Editing a minibinder against single-stranded DNA-binding protein

The target is the SSB domain of single-stranded DNA-binding protein from Thermus aquaticus.

Target sequence: LNQVFLIGTLTARPDMRYTPGGLAILDLNLAGQDAFTDESGQEREVPWYHRVRLLGRQAEMWGDLLEKGQLIFVEGRLEYRQWEKDGEKKSEVQVRAEFIDPLE

Starting binder sequence: SVREAENALRTVARSMVAVVRKNRGDRERSLRELGEVLEAARREYGADPVLFGNFQAIYEEFVKVALR

A model of the two together, with the target as the first chain:
């Protein structure tokens, strides 16, 4: 099972681009907060940040419609990506979105 | 199965998205209809406490959205 749900705010305008084969890629940067009670009983909030990638038809649909500051829902999965840059191997965990929707 | 659990979670979560979007600006209706989605999920999946616990966690997050 590999399933993720996020509700968060876009920290920047989403970035749209295309693969050489014409597949749309929409990259999103989300922020939100986790609330917890610390050892002293005080309520605290800790920000989180996640990169989200949406592909294909949905990327084309949302590419010009989403704006910085919007609250969005994301459903998807964790994706482990690997690539090389300047001879160095890089890796990153991102959220591969299967569905997104603005909530506001 | 794992696939069935994934599909159930997706279905319930997307139903709650639809509630919040449909009732934007109507806090009382949003909360009521979110509760209805959760109760329908309880009737269908309540025999699986782990799966239903996830629906309740998702519900609580959408309650926060409705109260914003």
């Amino acid at each position: 099972l590999n399933q993720v749900f996020l509700i968060g705010t876009l920290t920047a305008r989403p970035d749209m681009r295309y693969t050489p084969g014409g597949l749309a890629i929409l990259d999103l940067n989300l922020a939100g907060q986790d609330a917890f009670t610390d050892e002293s009983g005080q309520e605290r909030e800790v920000p989180w940040y996640h990169r989200v990638r949406l592909l294909g038809r949905q990327a084309e649909m949302w590419g010009d419609l989403l704006e910085k500051g919007q609250l969005i829902f994301v459903e998807g999965r964790l994706e482990y990506r690997q690539w090389e840059k300047d001879g160095e191997k890089k890796s990153e965990v991102q959220v591969r979105a299967e569905f997104i929707d603005p909530l506001e | 199965s794992v696939r069935e659990a994934e599909n159930a979670l997706r279905t319930v979560a997307r139903s709650m998205v639809a509630v919040v979007r449909k009732n934007r600006g109507d806090r009382e209706r949003s909360l009521r209809e979110l509760g209805e989605v959760l109760e329908a999920a309880r009737r269908e999946y309540g025999a699986d406490p782990v799966l239903f616990g996830n629906f309740q966690a998702i519900y609580e997050e959408f309650v926060k959205v409705a109260l914003r």

All structures and effects on binding described here are computed, not measured.

Q: Might the variant with E6Q and A13W be expected to bind the target more poorly than the starting binder?

A: No; binding should be similar. The binder's Ala13 touches target Phe5 and Phe73, and the much larger Trp13 also reaches Ile7. Binder Gln6 still hydrogen-bonds to target Gln3. Elsewhere, contacts with target Phe99 and Leu103 and a salt bridge to Glu104 disappear, perhaps offsetting the gain. The starting binder remains the parent sequence, on which new variants are built.

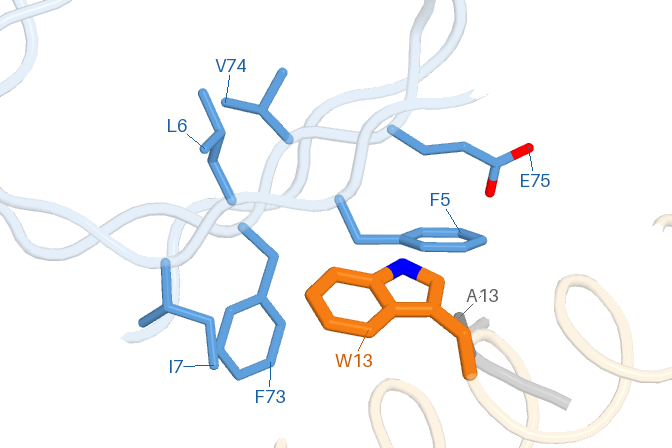
A13W, with the old side chain in gray, the new one in orange and target residues, including Phe5, Ile7 and Phe73, in blue. Throughout, dashed lines are the polar contacts of just the one model drawn; only those that persist from model to model count as bonds in the text.

Q: How would E6I and R21K change the interaction with the target?

A: They likely wouldn't change it, according to the prediction. Binder Ile6 lies against target Leu1 and Gln3 but lacks the backbone hydrogen bond that Glu6 makes. Binder Lys21 preserves the positive charge and the salt bridge to target Asp101. Neither edit is kept.

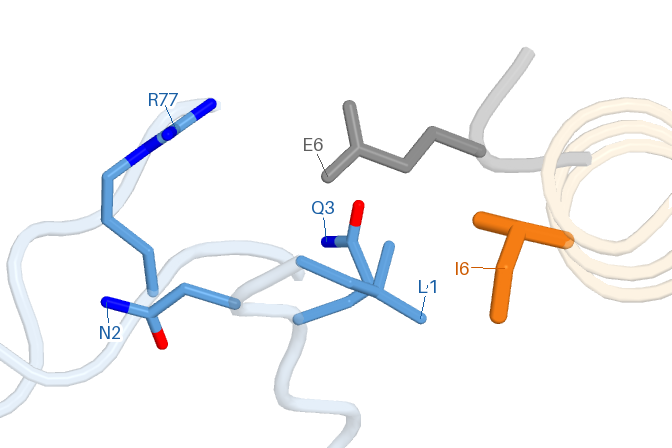
E6I beside target Leu1, Asn2, Gln3 and Arg77.

Q: Is the variant with A13Y and R24Y predicted to bind the target more strongly?

A: No, it appears to bind more weakly. The edits put a large ring with a polar hydroxyl where binder Ala13 meets target Phe5 and Phe73, and remove a positive charge beside target Glu104. Either could be costly, but the variant cannot be placed reliably on the target, so its contacts are unknown. The parent sequence stands.

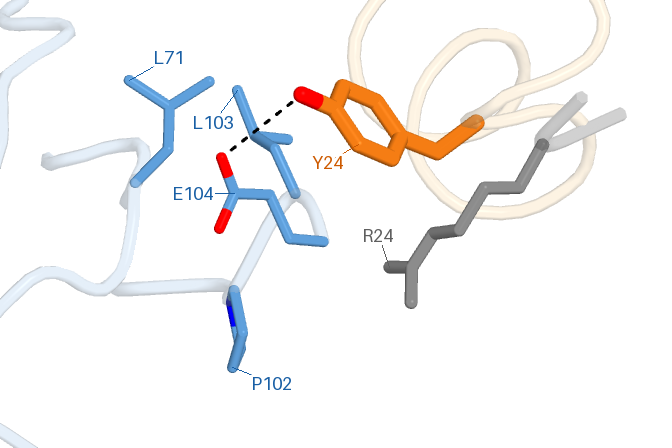
R24Y with target Leu71, Leu103 and Glu104.

Q: If V65E and R68V went into the binder, would the complex with the target be more or less stable?

A: Less stable, by computation. In the parent sequence, Val65 on the third helix rests among target Ile7, Leu71 and Leu103, while binder Arg68 touches Leu71 and forms a salt bridge with target Glu104. Putting a charge in that oily patch and removing the salt bridge are both plausible costs, though the new binding arrangement is uncertain. Both edits are dropped.

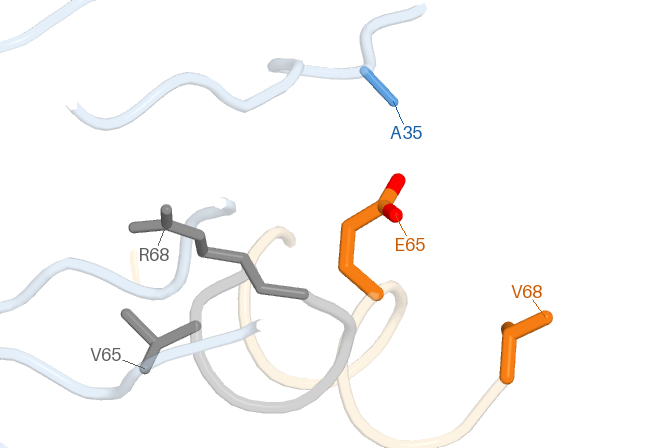
V65E and R68V, with the old binder laid onto the new pose and target Ala35 drawn.

Q: Might the variant with A13I and R24D be expected to bind the target more poorly?

A: Yes, poorer binding is expected. Isoleucine branches close to the backbone and may fit awkwardly against target Phe5 and Phe73, while Asp24 in the binder's loop could repel target Glu104. No dependable structure emerges to test either idea, and the parent sequence is unchanged.

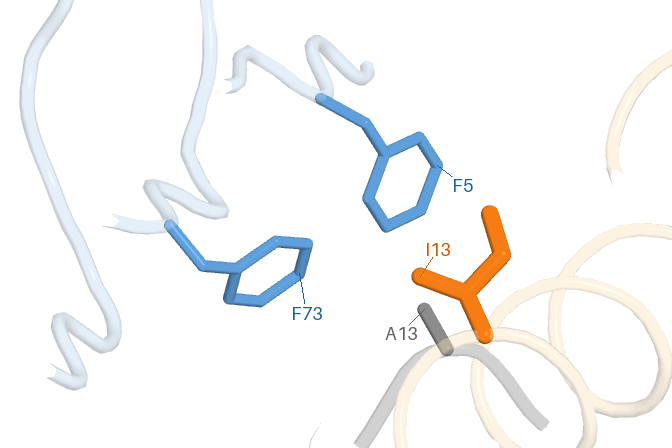
A13I with target Phe5 and Phe73.

Q: How would E6Q and V20M change the interaction with the target?

A: They are predicted to strengthen it slightly. Binder Gln6 stays against target Leu1 and Gln3, hydrogen-bonding to Gln3 and now to the backbone of Asn2. Its amide can donate hydrogen bonds, unlike charged glutamate, which may help. Binder Val20 only grazes target Leu103, and Met20 finds no lasting partner, though its contribution cannot be excluded. Both edits enter the parent sequence.

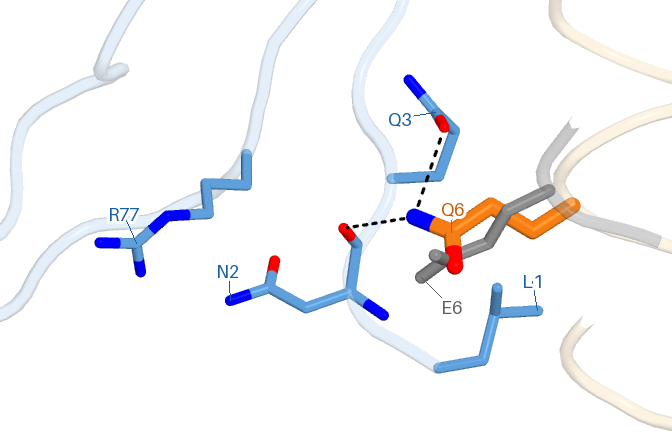
E6Q beside target Leu1, Asn2, Gln3 and Arg77.

Q: Is the variant with A13F and R21H predicted to bind the target more strongly?

A: No, it appears to bind slightly more weakly. Despite its size, binder Phe13 reaches only target Phe5 and Phe73, as alanine does. Binder His21, probably uncharged, makes a hydrogen bond to target Asp101 in place of a salt bridge, and the bond from binder Gln6 to target Asn2 is lost. These changes may explain the small decline. Neither edit is kept.

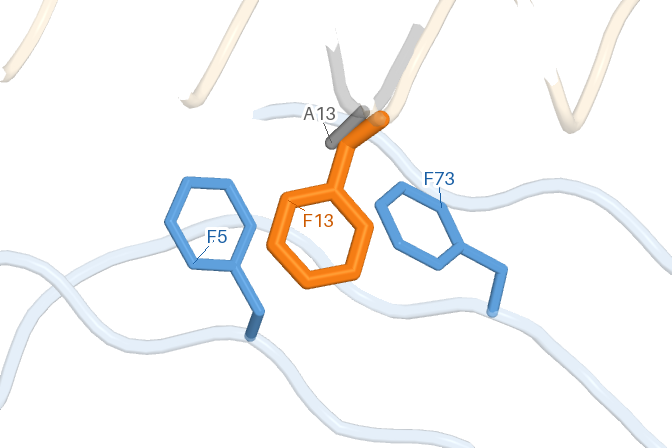
A13F with target Phe5 and Phe73.

Q: If V2D and R21K went into the binder, would the complex with the target be more or less stable?

A: Slightly more stable, as modelled. Binder Asp2 touches target Leu1, just as valine does. Binder Lys21 keeps the salt bridge to target Asp101 and also nestles against that residue, which Arg21 in the parent sequence does not. The closer fit may help, although R21K brought no predicted gain alongside E6I. Both edits are carried forward.

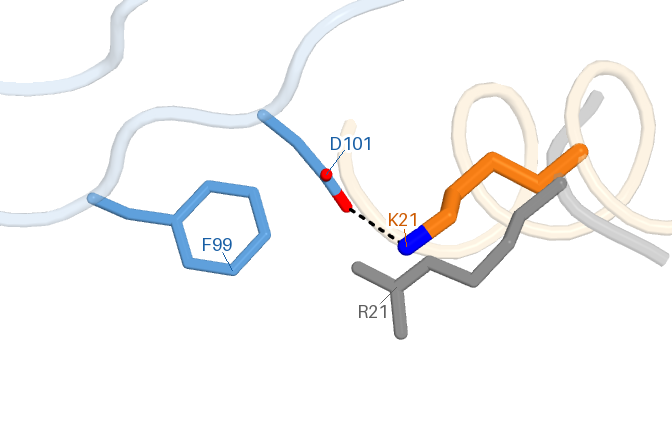
R21K beside target Phe99 and Asp101.

Q: Might the variant with A13I and R68M be expected to bind the target more poorly?

A: Yes, it is expected to bind less well. The edits alter the binder residues facing target Phe5 and Phe73 and, at the chain's end, Leu71, but the new contacts cannot be trusted. Ile13 has now fared poorly with different companions, which casts suspicion on it without isolating it. The parent sequence stays.

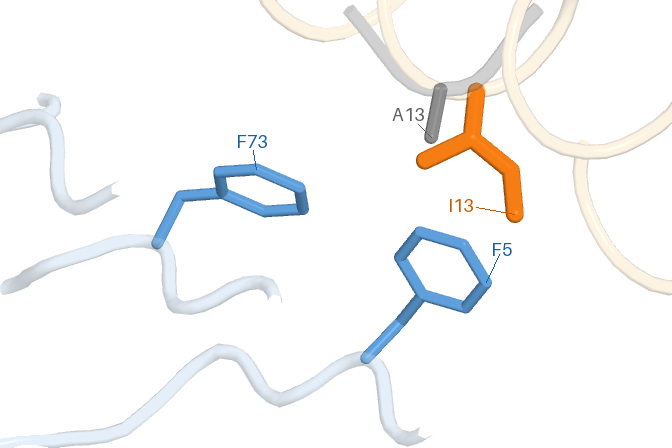
A13I shown with target Phe5 and Phe73.

Q: How would Q6E and D26N change the interaction with the target?

A: Little change is predicted. Binder Glu6 keeps its contacts with target Leu1 and Gln3 but gives up the hydrogen bond to Asn2. Position 26, in a binder loop, has no persistent target contact as either aspartate or asparagine. The edits are set aside.

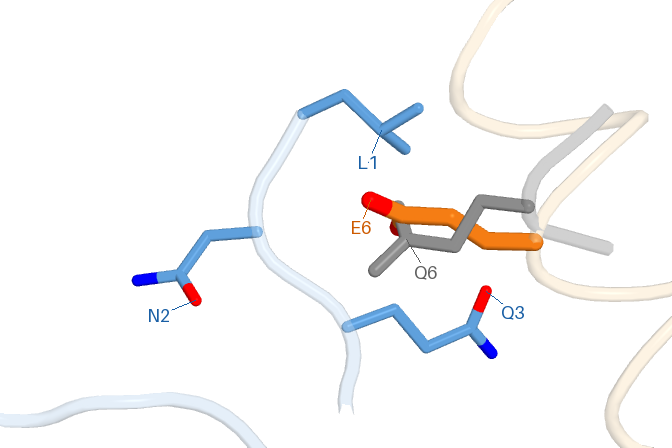
Q6E beside target Leu1, Asn2 and Gln3.

Q: Is the variant with Q6E and A47K predicted to bind the target more strongly?

A: No, it appears comparable. This time binder Glu6 reproduces the glutamine's contacts, including the hydrogen bond to the backbone of target Asn2. Binder loop residue 47 does not engage the target before or after gaining a charge. The parent sequence is retained.

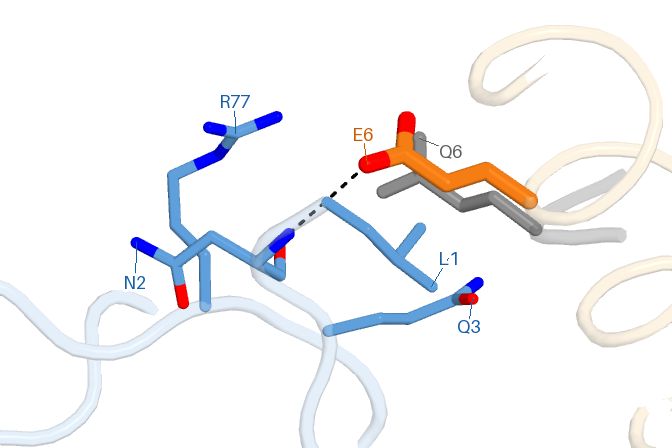
Q6E with target Leu1, Asn2, Gln3 and Arg77.

Q: If Q6E and R42K went into the binder, would the complex with the target be more or less stable?

A: About equally stable, in the prediction. Binder Glu6 trades the hydrogen bond to target Asn2 for a salt bridge with Arg77. Binder Arg3 also comes near that target arginine, and their repulsion may cancel any benefit. Residue 42, on the binder's second helix, stays out of the interface. Neither edit is adopted.

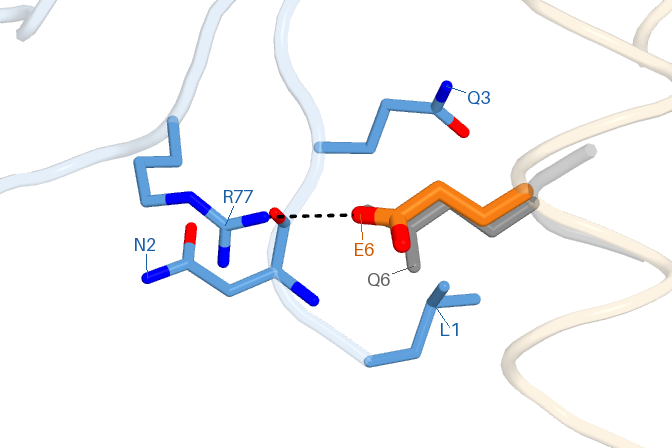
Q6E near target Arg77, Leu1, Asn2 and Gln3.

Q: Might the variant with L9M and A13Y be expected to bind the target more poorly?

A: Yes, weaker binding is expected. Binder Met9 keeps leucine's contact with target Phe5 but loses Gln3, and binder Tyr13 reaches no residues beyond those alanine touches. The start of the first helix seems to loosen: binder Asp2 leaves target Leu1, and binder Gln6 loses its hydrogen bonds to target Asn2 and Gln3. New polar contacts with target Glu104 apparently do not compensate, and the edits are dropped.

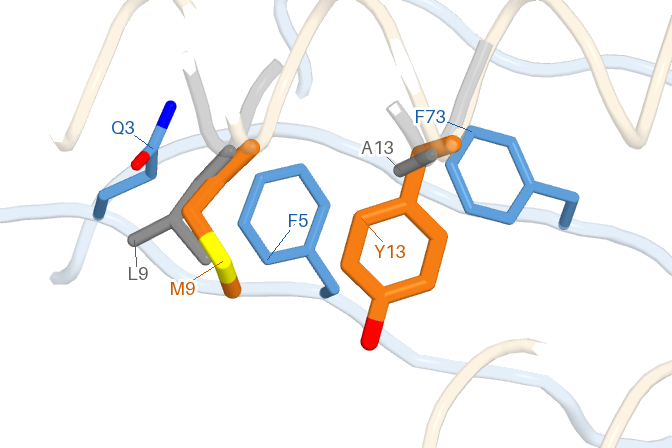
A13Y and L9M with target Gln3, Phe5 and Phe73.

Q: How would Q6Y and R14M change the interaction with the target?

A: They would be expected to weaken it. Binder Arg14 forms a salt bridge with target Glu75 and leans on Phe99, and neutral methionine cannot supply that charge. A bulky Tyr6 might also disturb the binder's hydrogen bonds to target Asn2 and Gln3. Both explanations are tentative, since the variant's position on the target is unresolved. The parent sequence stands.

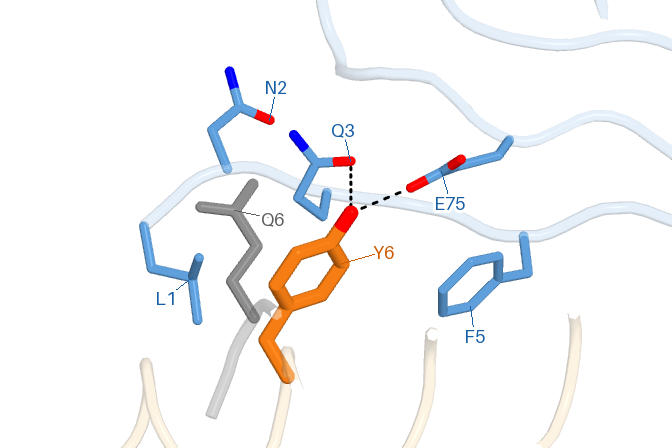
Q6Y with target Leu1, Asn2, Gln3, Phe5 and Glu75.

Q: Is the variant with R10K and A13W predicted to bind the target more strongly?

A: Yes, it appears to bind far more strongly. Binder Trp13 spreads over the target's strands, adding Ile7 and Glu75 to alanine's Phe5 and Phe73. Binder Lys10 keeps the salt bridge to target Glu98 and touches Gln3, but gives up arginine's hold on Glu75. Binder Met20 now meets target Phe73.

A13W brought no predicted gain when paired with E6Q in the starting binder. The smaller Lys10 may leave the tryptophan room near target Glu75, though the edits inherited since then could also matter. Both edits join the parent sequence.

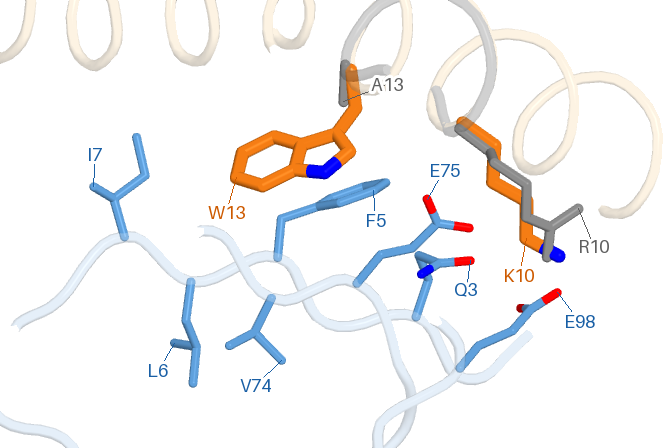
A13W and R10K with target Gln3, Phe5, Ile7, Glu75 and Glu98.

Q: If K21R went into the binder, would the complex with the target be more or less stable?

A: Far less stable, by prediction. Binder Arg21 retains the salt bridge to target Asp101 but not lysine's snug fit against it. Binder Met20 also parts from target Phe73, and binder Val65 and Arg68 from target Leu71. Since the charge is unchanged, shape probably matters: arginine's broader tip may shift how this binder sits. Lys21 stays.

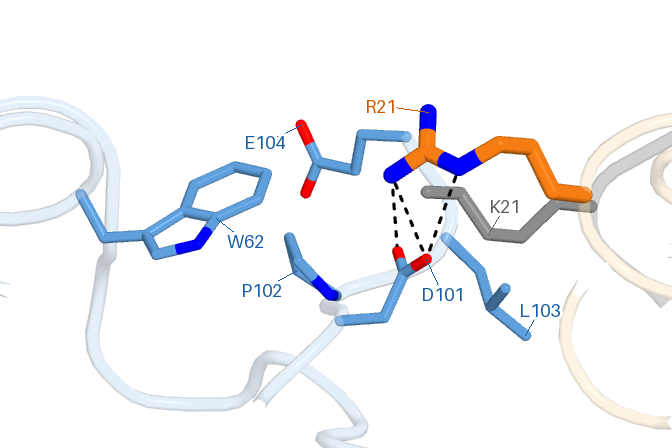
K21R with target Trp62, Asp101, Pro102, Leu103 and Glu104.

Q: Might the V17L variant be expected to bind the target more poorly?

A: Yes, much poorer binding is expected. Binder Val17 touches target Phe73 and Asp101, and the longer leucine adds Phe99 and Leu103. Yet binder Met20 again loses target Phe73, and binder Val65 and Arg68 lose target Leu71. The extra bulk may prop the binder away from the surface, gaining local contacts at the expense of the wider fit. Val17 stays.

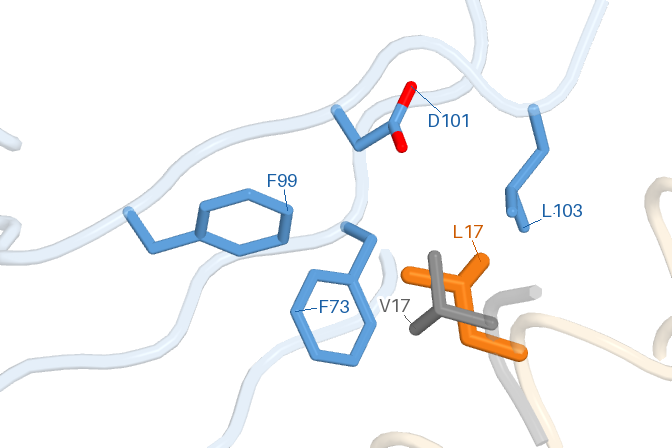
V17L among target Phe73, Phe99, Asp101 and Leu103.

Q: How would A5F change the interaction with the target?

A: It is predicted to strengthen it. Ala5, early in the binder's first helix, makes no sustained contact, whereas phenylalanine reaches target Leu1. The ring probably buries more nonpolar surface at the edge of the interface, and no other contact is lost. The edit is kept.

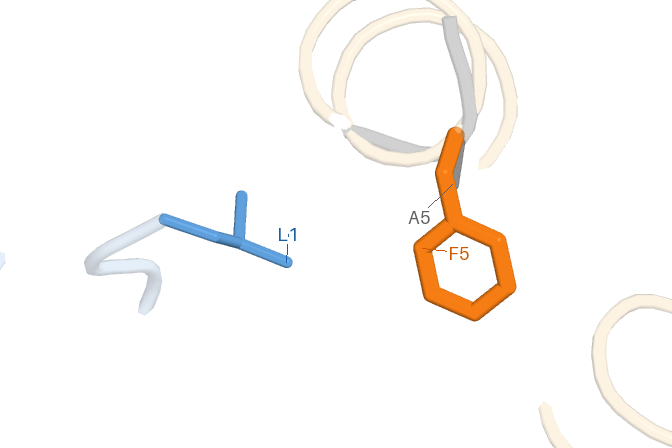
A5F beside target Leu1.

The best design overall carries V2D, A5F, E6Q, R10K, A13W, V20M and R21K. It is predicted to bind far better than the starting binder, and its interface is modelled with confidence.

Final binder sequence: SDREFQNALKTVWRSMVAVMKKNRGDRERSLRELGEVLEAARREYGADPVLFGNFQAIYEEFVKVALR

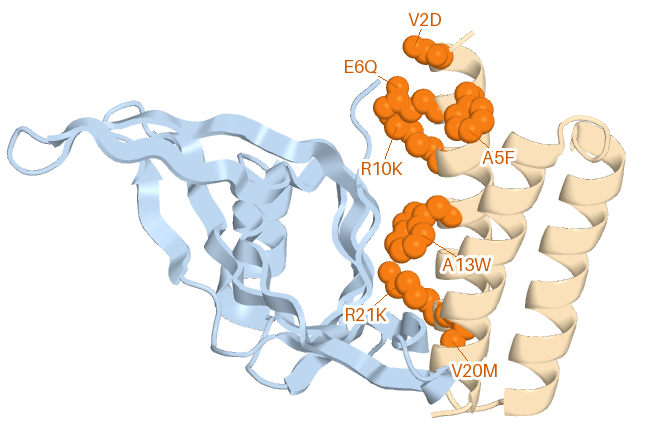
The whole final complex, with the target in pale blue, the binder in pale orange and side chains that differ from the start as orange spheres.

The predictions favor a binder that covers the target's nonpolar strand residues Phe5, Ile7, Leu71 and Phe73. At the center is binder Trp13, favored in combination with Lys10. Around it lie the binder's Leu9, compact Val17 and Met20 on the first helix, and Phe62 and Val65 on the third.

Along the target's acidic border, the predictions favor positive side chains: binder Lys10 and Arg14 facing target Glu75 and Glu98, and binder Lys21 facing target Asp101. Near the start of the target chain, they favor phenylalanine at binder position 5 against target Leu1, while glutamine and glutamate serve about equally at binder position 6.

The clearest things to avoid, once Trp13 and Lys10 are in place, are leucine at binder position 17 and arginine at 21, each predicted to be very costly on its own. Paired edits give less certain warnings against isoleucine, tyrosine and, more mildly, phenylalanine at binder position 13, against tyrosine at 6 or a negative charge at 65, and against replacing the binder's Arg14, Arg24 or Arg68.